# Mutations in a nanobody designed against 7,8-dihydroneopterin aldolase

The target is 7,8-dihydroneopterin aldolase from Actinomycetota.

Target sequence: MTQKIQIKGLRVYGYHGVMEHERDEGQYFIIDASIKVDAKRASSTDDISNTVSYAEIAQLIADNVRHNPVNLLETLAQRIADEVLLAARPWAKSVKITVSKPDAPIDLYFDTVAVTAKAKRQS

Starting nanobody, numbered sequentially along the chain: QVQLQESGGGLVQAGGSLRLSCAASGSSSSIFRGGWYRQAPGKQRELVAVIRPKSINYADSVKGRFTISRDNAKNTVYLQMDSLRPEDTAVYYCNALMRSSLKTTYWGQGTQVTVSS

Modelled complex:
């Protein structure tokens, strides 16, 4: 049985981007995470040691976004996905990360631009 | 040719208030991102506040005392400075990114703010 753990709307200030003003001044990013887990043991035994701590995962995502600026949203999204998958072993089967950039420097009207990346457990 | 004109600087006693203005001219394009920097004698220029379409951020040293805002109709960015301290003494520079030229940052000439104890 596969269950899904979601973190939605995690807002973190970071310095990612290609432009100098982005790197110097920063902006908010919004992270959505979806983690597919094998919850059979956790749900049948009610034992937290058999599942993923969403609190620890949320903090890990926030720390990832706060540090080590990158140029592309794709790079950031994949970095977060890979790190979350590793941290959520052995329970996580896959991780999907969406990084939103509401203040992207584009002269158009939109709610946000976003990139989605995935990481899967190798069999 | 985009030009930024700062105004509102001056001499004020500690605890006082000033409001800086930065008006953009020479383009029909509006400001995408507005920012205020400051430079004290012998120190590096530092970011004070930035306003983007959907967010505002402040340097830790001014949080709770300074407020950045904008008036799109006047193509102007403001910095309200309250509870001023002697260490806020600096030349304040407006910096803007215009919607028509998202790769070019424009700077104003600076306005002096002096806070006496």
């Amino acid at each position: 049985m596969t269950q899904k753990i979601q973190i939605k709307g995690l807002r973190v200030y970071g310095y990612h981007g290609v432009m100098e003003h982005e790197r110097d001044e920063g902006q908010y990013f919004i992270i959505d995470a979806s983690i597919k887990v094998d919850a059979k043991r956790a749900s049948s035994t009610d034992d937290i040691s058999n599942t993923v701590s969403y609190a620890e995962i949320a903090q890990l995502i926030a720390d990832n976004v706060r540090h080590n600026p990158v140029n592309l949203l794709e790079t950031l999204a994949q970095r977060i996905a890979d790190e979350v998958l590793l941290a959520a072993r052995p329970w996580a089967k896959s991780v999907k990360i969406t990084v939103s950039k509401p203040d992207a420097p584009i002269d158009l009207y939109f709610d946000t631009v976003a990139v989605t990346a995935k990481a899967k457990r190798q069999s | 040719q985009v030009q930024l004109q700062e105004s509102g600087g001056g001499l004020v006693q500690a605890g006082g208030s000033l409001r800086l203005s930065c008006a953009a001219s020479g383009s029909s394009s509006s400001i995408f991102r507005g920012g205020w920097y400051r430079q004290a004698p012998g120190k590096q220029r530092e970011l004070v506040a930035v306003i983007r379409p959907k967010s505002i951020n402040y340097a830790d040293s001014v949080k709770g005392r300074f407020t950045i805002s904008r008036d799109n109709a006047k193509n102007t960015v403001y910095l309200q400075m309250d509870s001023l301290r002697p260490e806020d003494t600096a030349v304040y520079y407006c910096n803007a990114l215009m919607r028509s030229s998202l790769k070019t940052t424009y700077w104003g000439q600076g306005t002096q703010v002096t806070v006496s104890s």

All structures and outcomes below are computed predictions, and real binding may differ from them.

## CDR2 and its neighbours

Trial 1 combines V50K and K54Y in CDR2, and the modelled interface deteriorates. The variant cannot be placed reliably on the target. In the starting design, the incumbent, Lys54 lies against target Pro102 and hydrogen-bonds to the backbone of Phe110 and Asp111, while Val50 only grazes target Tyr13 and Glu25. A rigid tyrosine may not reproduce those bonds, or a lysine may crowd position 50.

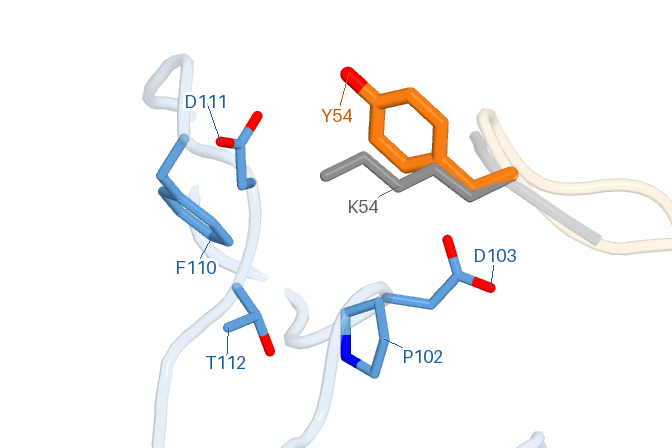
K54Y, laid onto the earlier pose, is shown near target Pro102, Asp103, Phe110 and Asp111, with the old side chain gray, the new one orange and target residues blue. In every panel, a dashed line is a polar contact in that particular model; the text counts only contacts that most of the models share.

With R33H in CDR1 and R52Y in CDR2, trial 2 sees the modelled interface deteriorate sharply. Both arginines form salt bridges with target Glu25 in the incumbent, and Arg52 also hydrogen-bonds to target His21 and the Gly26 backbone. No dependable pose remains, plausibly because Glu25 loses these positive partners together.

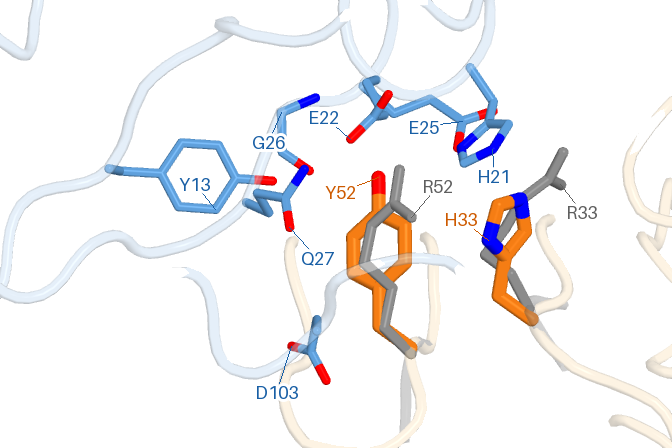
R52Y and R33H, laid onto the earlier pose, are shown with target His21, Glu25, Gly26 and Asp103.

Trial 3 tests R52T alone. The modelled interface deteriorates, and the nanobody's position becomes uncertain. Threonine is short and neutral, so it probably cannot replace a side chain that reaches target His21, Glu25 and Gly26 while resting against Gln27 and Asp103.

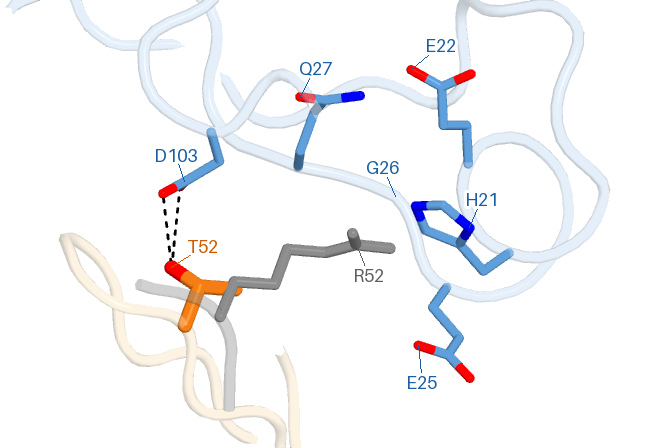
R52T is shown with target His21, Glu25, Gly26, Gln27 and Asp103.

In trial 4, K54R and N57H in CDR2 leave the modelled interface essentially unchanged. Arg54 preserves the lysine's backbone hydrogen bonds and adds a salt bridge to target Asp111. His57 still rests on target Tyr13 but lacks the asparagine's hydrogen bond to it. The gain and loss may cancel, or both may matter little. The incumbent stays.

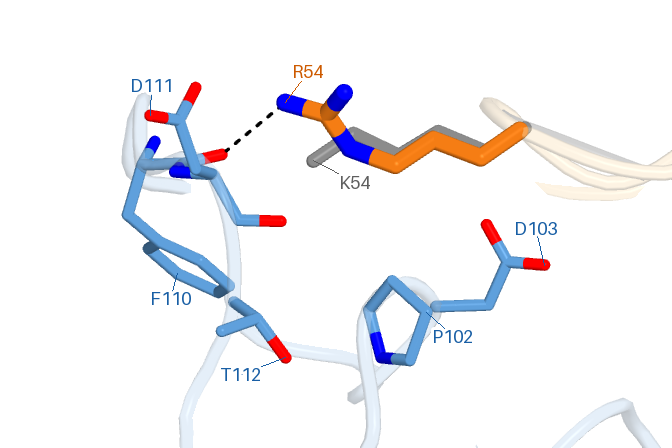
K54R is shown with target Pro102, Asp103, Phe110 and Asp111.

Trial 5 pairs R52G with L97R in CDR3, and the modelled interface deteriorates. Glycine removes the side chain that bonds to target His21, Glu25 and Gly26, while a long, charged residue replaces the leucine lying against His21. The pose is unresolved. Given trial 3, losing Arg52 could be explanation enough.

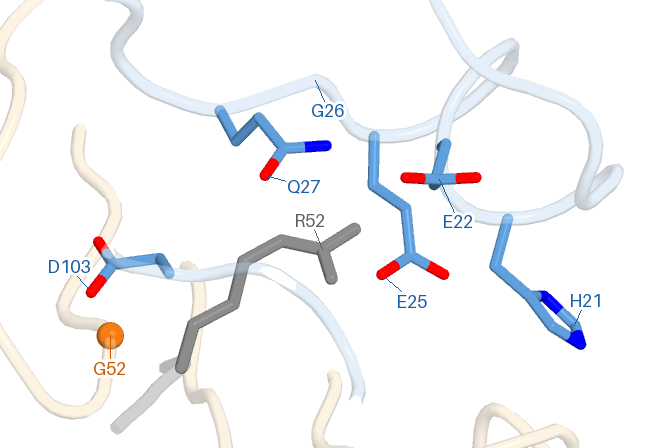
R52G is shown with target His21, Glu25, Gly26 and Asp103.

## The faces of CDR1 and CDR2

F32A in CDR1 makes the modelled interface deteriorate in trial 6, leaving no trustworthy placement. Phe32 sits against target Pro105, and aromatic rings pair well with the nonpolar ring of proline. Alanine's methyl group is probably too small to maintain that contact.

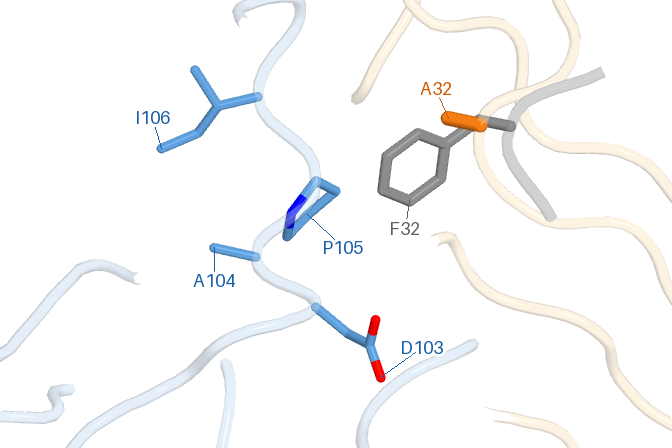
F32A is shown beside target Ala104, Pro105 and Ile106.

Trial 7 brings N57H together with L97G, and the modelled interface improves. His57 keeps the contact with target Tyr13 without the hydrogen bond, and Gly97 gives up the leucine's contact with target His21. The nanobody's Arg33 now touches and hydrogen-bonds to His21, suggesting that removing the leucine makes room for it. Lys54 also trades a backbone hydrogen bond with target Asp111 for one with Pro102, and framework Leu47 leaves target Glu25. Neither mutation is tested alone, and both enter the new incumbent.

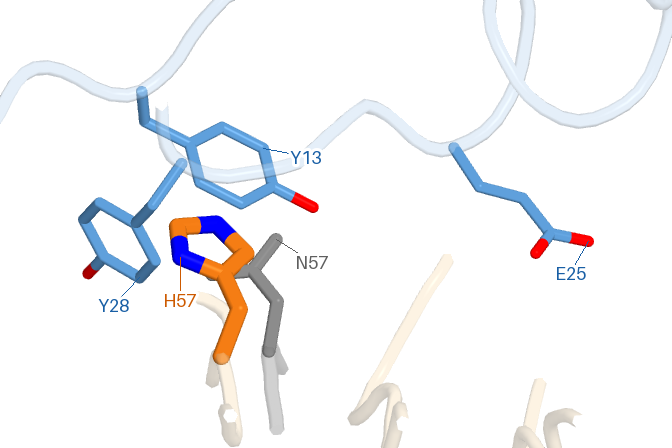
N57H is shown with target Tyr13, Glu25 and Tyr28.

The mutations of trial 8 are P53N and K54T, both in CDR2. The modelled interface deteriorates severely, with no settled pose. Threonine is probably too short for Lys54's hydrogen bonds to the backbone of target Pro102 and Phe110. Pro53 hardly meets target Asp103, but its ring may hold the loop in shape.

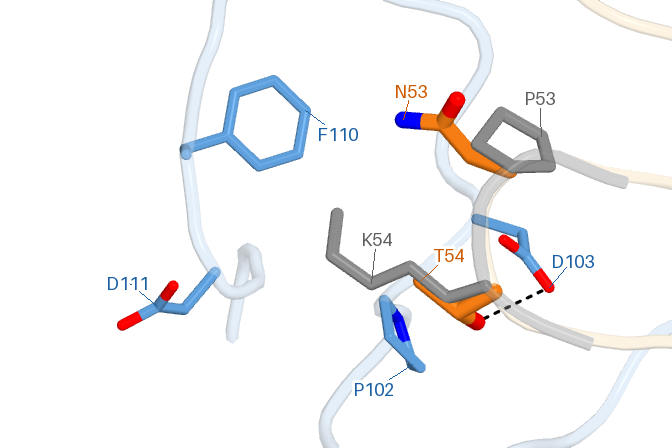
K54T and P53N are shown with target Pro102, Asp103, Phe110 and Asp111.

When trial 9 introduces P53E and S55R in CDR2, the modelled interface deteriorates steeply and the placement becomes unreliable. In the incumbent, Ser55 fits against target Tyr28 and hydrogen-bonds to Asp103. Arginine may be too bulky there, while Glu53 both removes the proline's constraint and could put negative charge near Asp103.

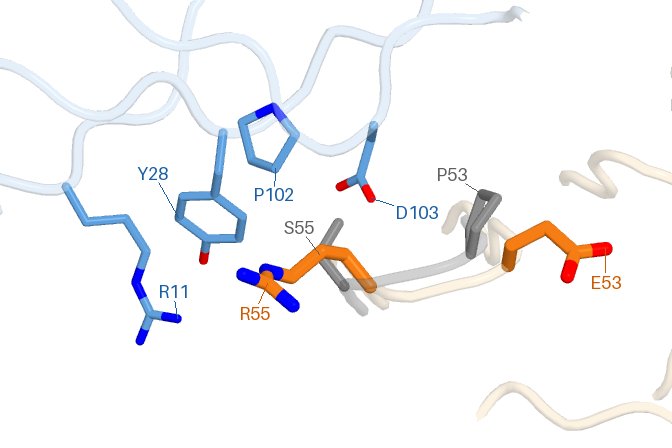
S55R and P53E are shown with target Arg11, Tyr28, Pro102 and Asp103.

Trial 10 combines R33H with K103E in CDR3, and the modelled interface improves. His33 stays against target His21, although the arginine's hydrogen bond to it and salt bridge to Glu25 disappear. Glu103 touches target Met19, as the lysine did. Elsewhere in the nanobody, Val50 meets Glu25, Arg52 gains a hydrogen bond to the His21 backbone and Thr105 reaches His21, while Asn95 loses its hydrogen bond to Glu25.

A more compact residue at position 33 may let its neighbours settle closer, though K103E could also contribute. Both mutations are carried forward. That R33H is tolerated here points toward R52Y as the main problem in trial 2.

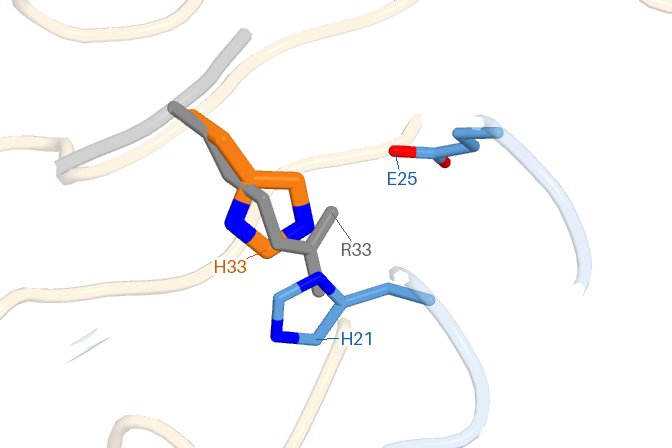
R33H is shown with target His21 and Glu25.

Under S55D alone, in trial 11, the modelled interface deteriorates. Asp55 keeps the contact with target Tyr28 and gains a salt bridge to Arg11. However, it hydrogen-bonds to target Asp103 only through its backbone, and its negative charge sits close to that residue's own. The repulsion appears to outweigh the new bridge.

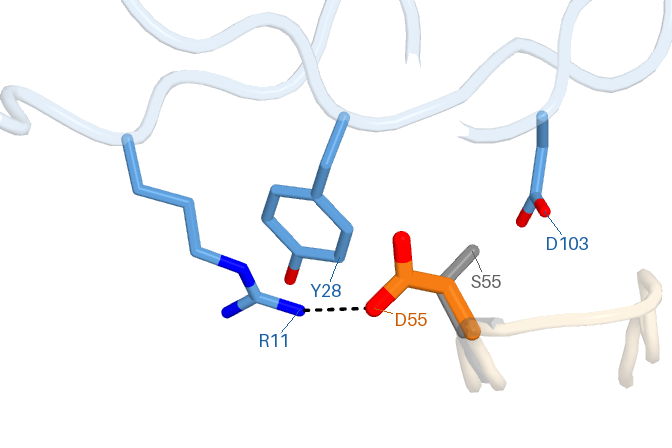
S55D is shown with target Arg11, Tyr28 and Asp103.

Trial 12 makes H33Y and R52K, and the modelled interface deteriorates greatly. No credible pose emerges. Lysine retains the positive charge but lacks arginine's broad guanidinium group, which can bond to target His21, Glu25 and Gly26 at once. Tyrosine may also be too large for the place His33 occupies beside His21.

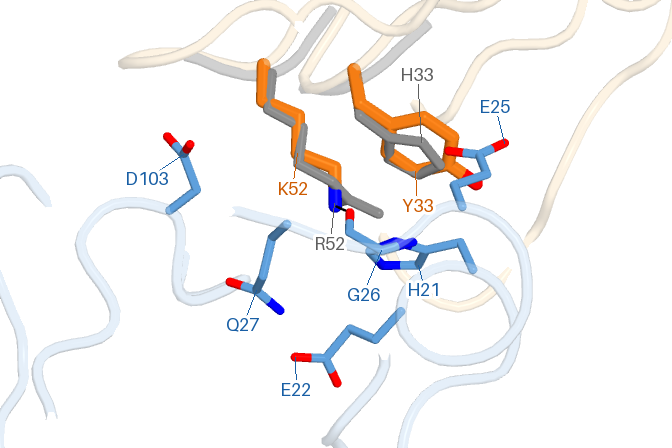
R52K and H33Y are shown with target His21, Glu25, Gly26 and Asp103.

P53L and the reversion H57N follow in trial 13, where the modelled interface deteriorates markedly. Asn57 still touches target Tyr13, and the backbone of Leu53 hydrogen-bonds to target Asp103. The nanobody's Ser55 gains bonds to Tyr28 and Asp103, but Lys54 loses its bond to Pro102 and its contact with Asp111. This suggests that CDR2 shifts unfavorably, although the contacts hardly account for so large a decline.

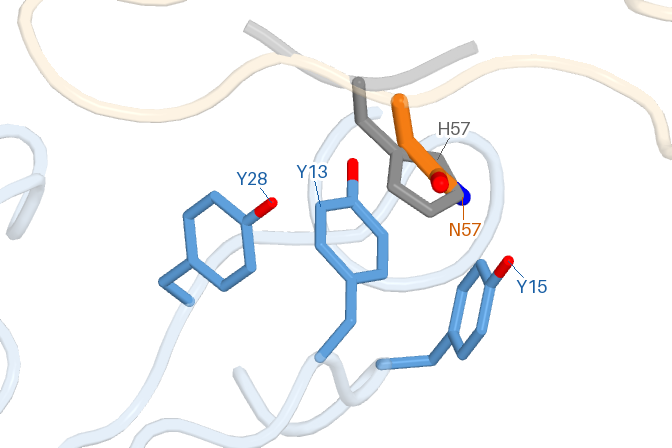
H57N is shown with target Tyr13, Tyr15 and Tyr28.

For F32Y with H57I, in trial 14, the modelled interface deteriorates heavily and the pose is indeterminate. Tyrosine adds a polar hydroxyl to the ring that meets target Pro105. Isoleucine puts a branched side chain where a flat ring rests on target Tyr13. Either could spoil a close fit.

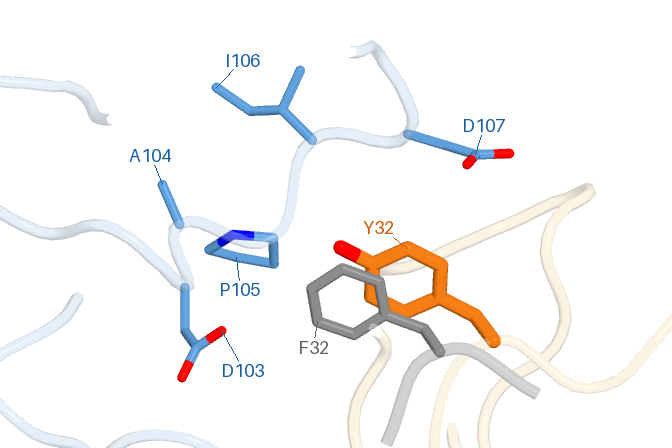
F32Y is shown with target Asp103, Pro105, Ile106 and Asp107.

Trial 15 changes a single residue, R52S, and the modelled interface deteriorates drastically. Ser52 still touches target Asp103 but has none of the arginine's bonds to His21, Glu25 and Gly26. Although the nanobody's Asn95 regains its hydrogen bond to Glu25, Leu102 loses hold of target His21 and Asp107, and Glu103 leaves Met19. Arg52 thus seems to help position CDR3 as well.

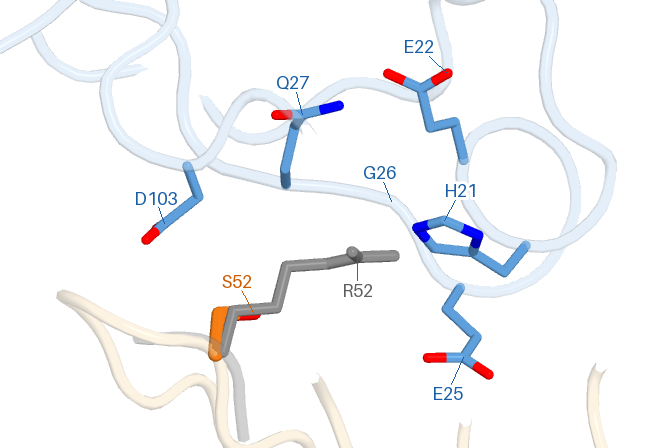
R52S is shown with target His21, Glu25, Gly26 and Asp103.

## CDR3 and the contact with target Tyr13

In trial 16, H57F and the CDR3 mutation L102F cause the modelled interface to deteriorate. Phe57 remains on target Tyr13. Phe102 retains the leucine's contacts with target Met19, Pro105, Ile106 and Asp107, along with its backbone hydrogen bond to His21. The larger rings gain no partners, and they may displace CDR2: the nanobody's Ser55 rearranges, and Lys54 again loses its bond to target Pro102 and its contact with Asp111.

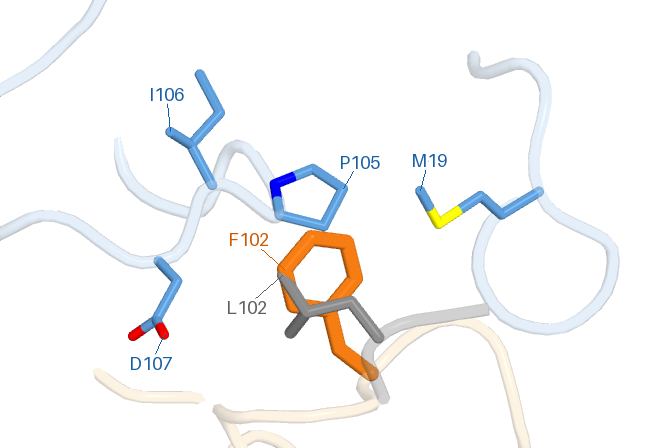
L102F is shown with target Met19, Pro105, Ile106 and Asp107.

Trial 17 couples H57S with R99G in CDR3. The modelled interface deteriorates substantially, and no convincing pose is found. Serine offers target Tyr13 little surface, while glycine removes Arg99's salt bridge to target Asp107 and may loosen the loop. The two effects cannot be separated.

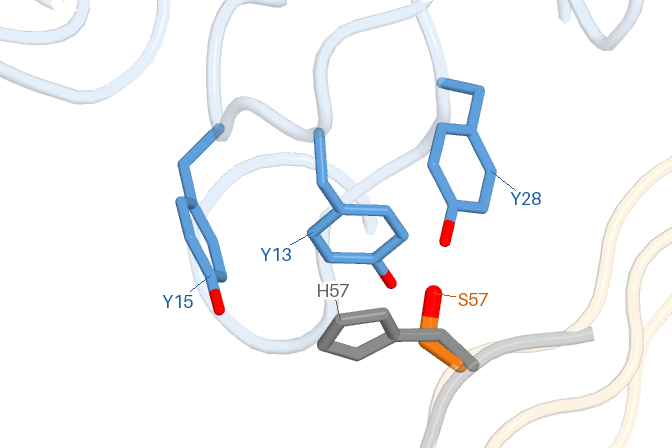
H57S, laid onto the earlier pose, is shown with target Tyr13, Tyr15 and Tyr28.

With L102R and E103L, both in CDR3, the modelled interface deteriorates strongly in trial 18. Leu103 keeps the contact with target Met19. Arg102 stays against target Pro105, Ile106 and Asp107 but loses Met19 and the backbone hydrogen bond to His21, and the nanobody's Lys54 loses its bond to target Pro102. A charged side chain probably suits this largely nonpolar patch poorly, though losing Glu103 may also matter.

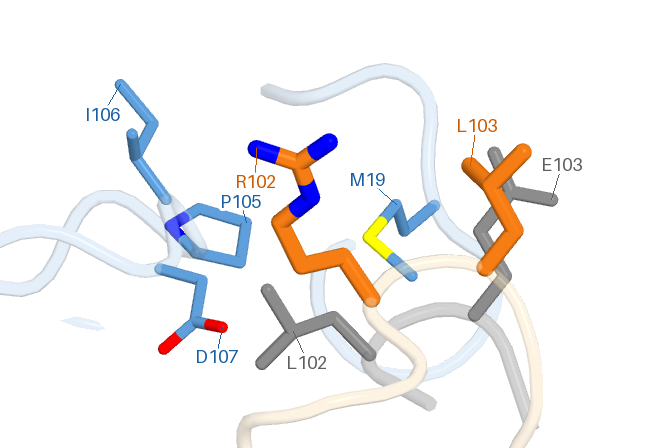
L102R and E103L are shown with target Met19, Pro105, Ile106 and Asp107.

Trial 19 introduces N95Y at the base of CDR3, and the modelled interface improves. Asn95 only brushes target Glu25, whereas Tyr95 rests against it. The ring likely fills spare space beside the glutamate, which seems to outweigh the lost contact between the nanobody's Thr105 and target His21. The mutation joins the incumbent.

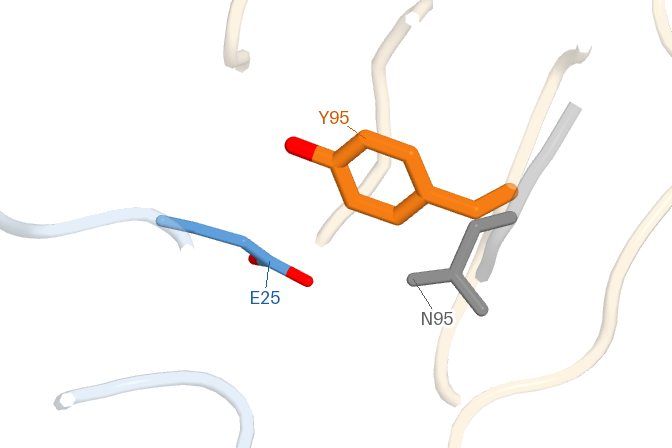
N95Y is shown with target Glu25.

## What the target wants from a binder

The best design is that of trial 19, carrying R33H, N57H, N95Y, L97G and K103E. Its modelled interface is confidently predicted and greatly improved over the start.

Final sequence: QVQLQESGGGLVQAGGSLRLSCAASGSSSSIFHGGWYRQAPGKQRELVAVIRPKSIHYADSVKGRFTISRDNAKNTVYLQMDSLRPEDTAVYYCYAGMRSSLETTYWGQGTQVTVSS

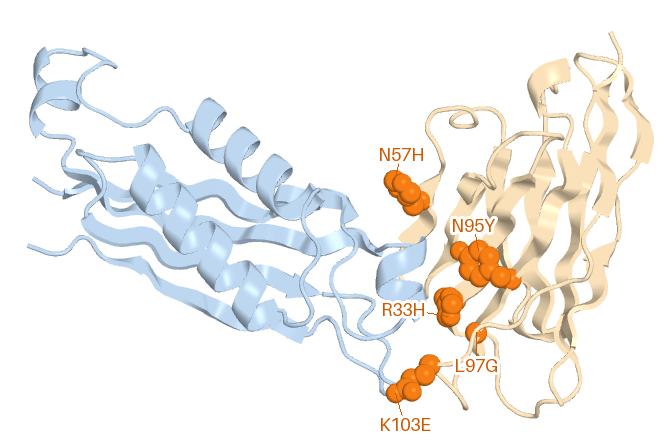
The final complex is shown with the target pale blue, the nanobody pale orange and the side chains that differ from the start as orange spheres.

The predictions favor arginine at nanobody position 52, bonding to target His21, Glu25 and Gly26. Every variant lacking it fares worse. Around it, the nanobody's Leu47, Val50 and Tyr95 enclose Glu25, and His33 lies against His21 and, in the final model, hydrogen-bonds to Glu25. Glycine at 97 may leave room for this arrangement.

In the rest of CDR2, the predictions favor a long, basic residue at 54 to reach the backbone of target Pro102, Phe110 and Asp111, and a small, neutral hydrogen-bonding residue at 55 beside target Asp103. Histidine at 57 suits target Tyr13 and Tyr28, and proline at 53 may brace the loop, although neither position is tested alone.

The target's loop from Pro105 to Asp107 is best met by the nanobody's Phe32 on Pro105, Leu102 across the nonpolar patch extending to Met19, and Arg99 paired with Asp107. Glu103 lies beside Met19. Of these, only Phe32 is probed by a single mutation.

The predictions disfavor replacing Arg52, shrinking Phe32 and placing negative charge beside target Asp103. Paired mutations also caution against removing Pro53 or Arg99, shortening Lys54 and putting a charged or bulkier residue at 102.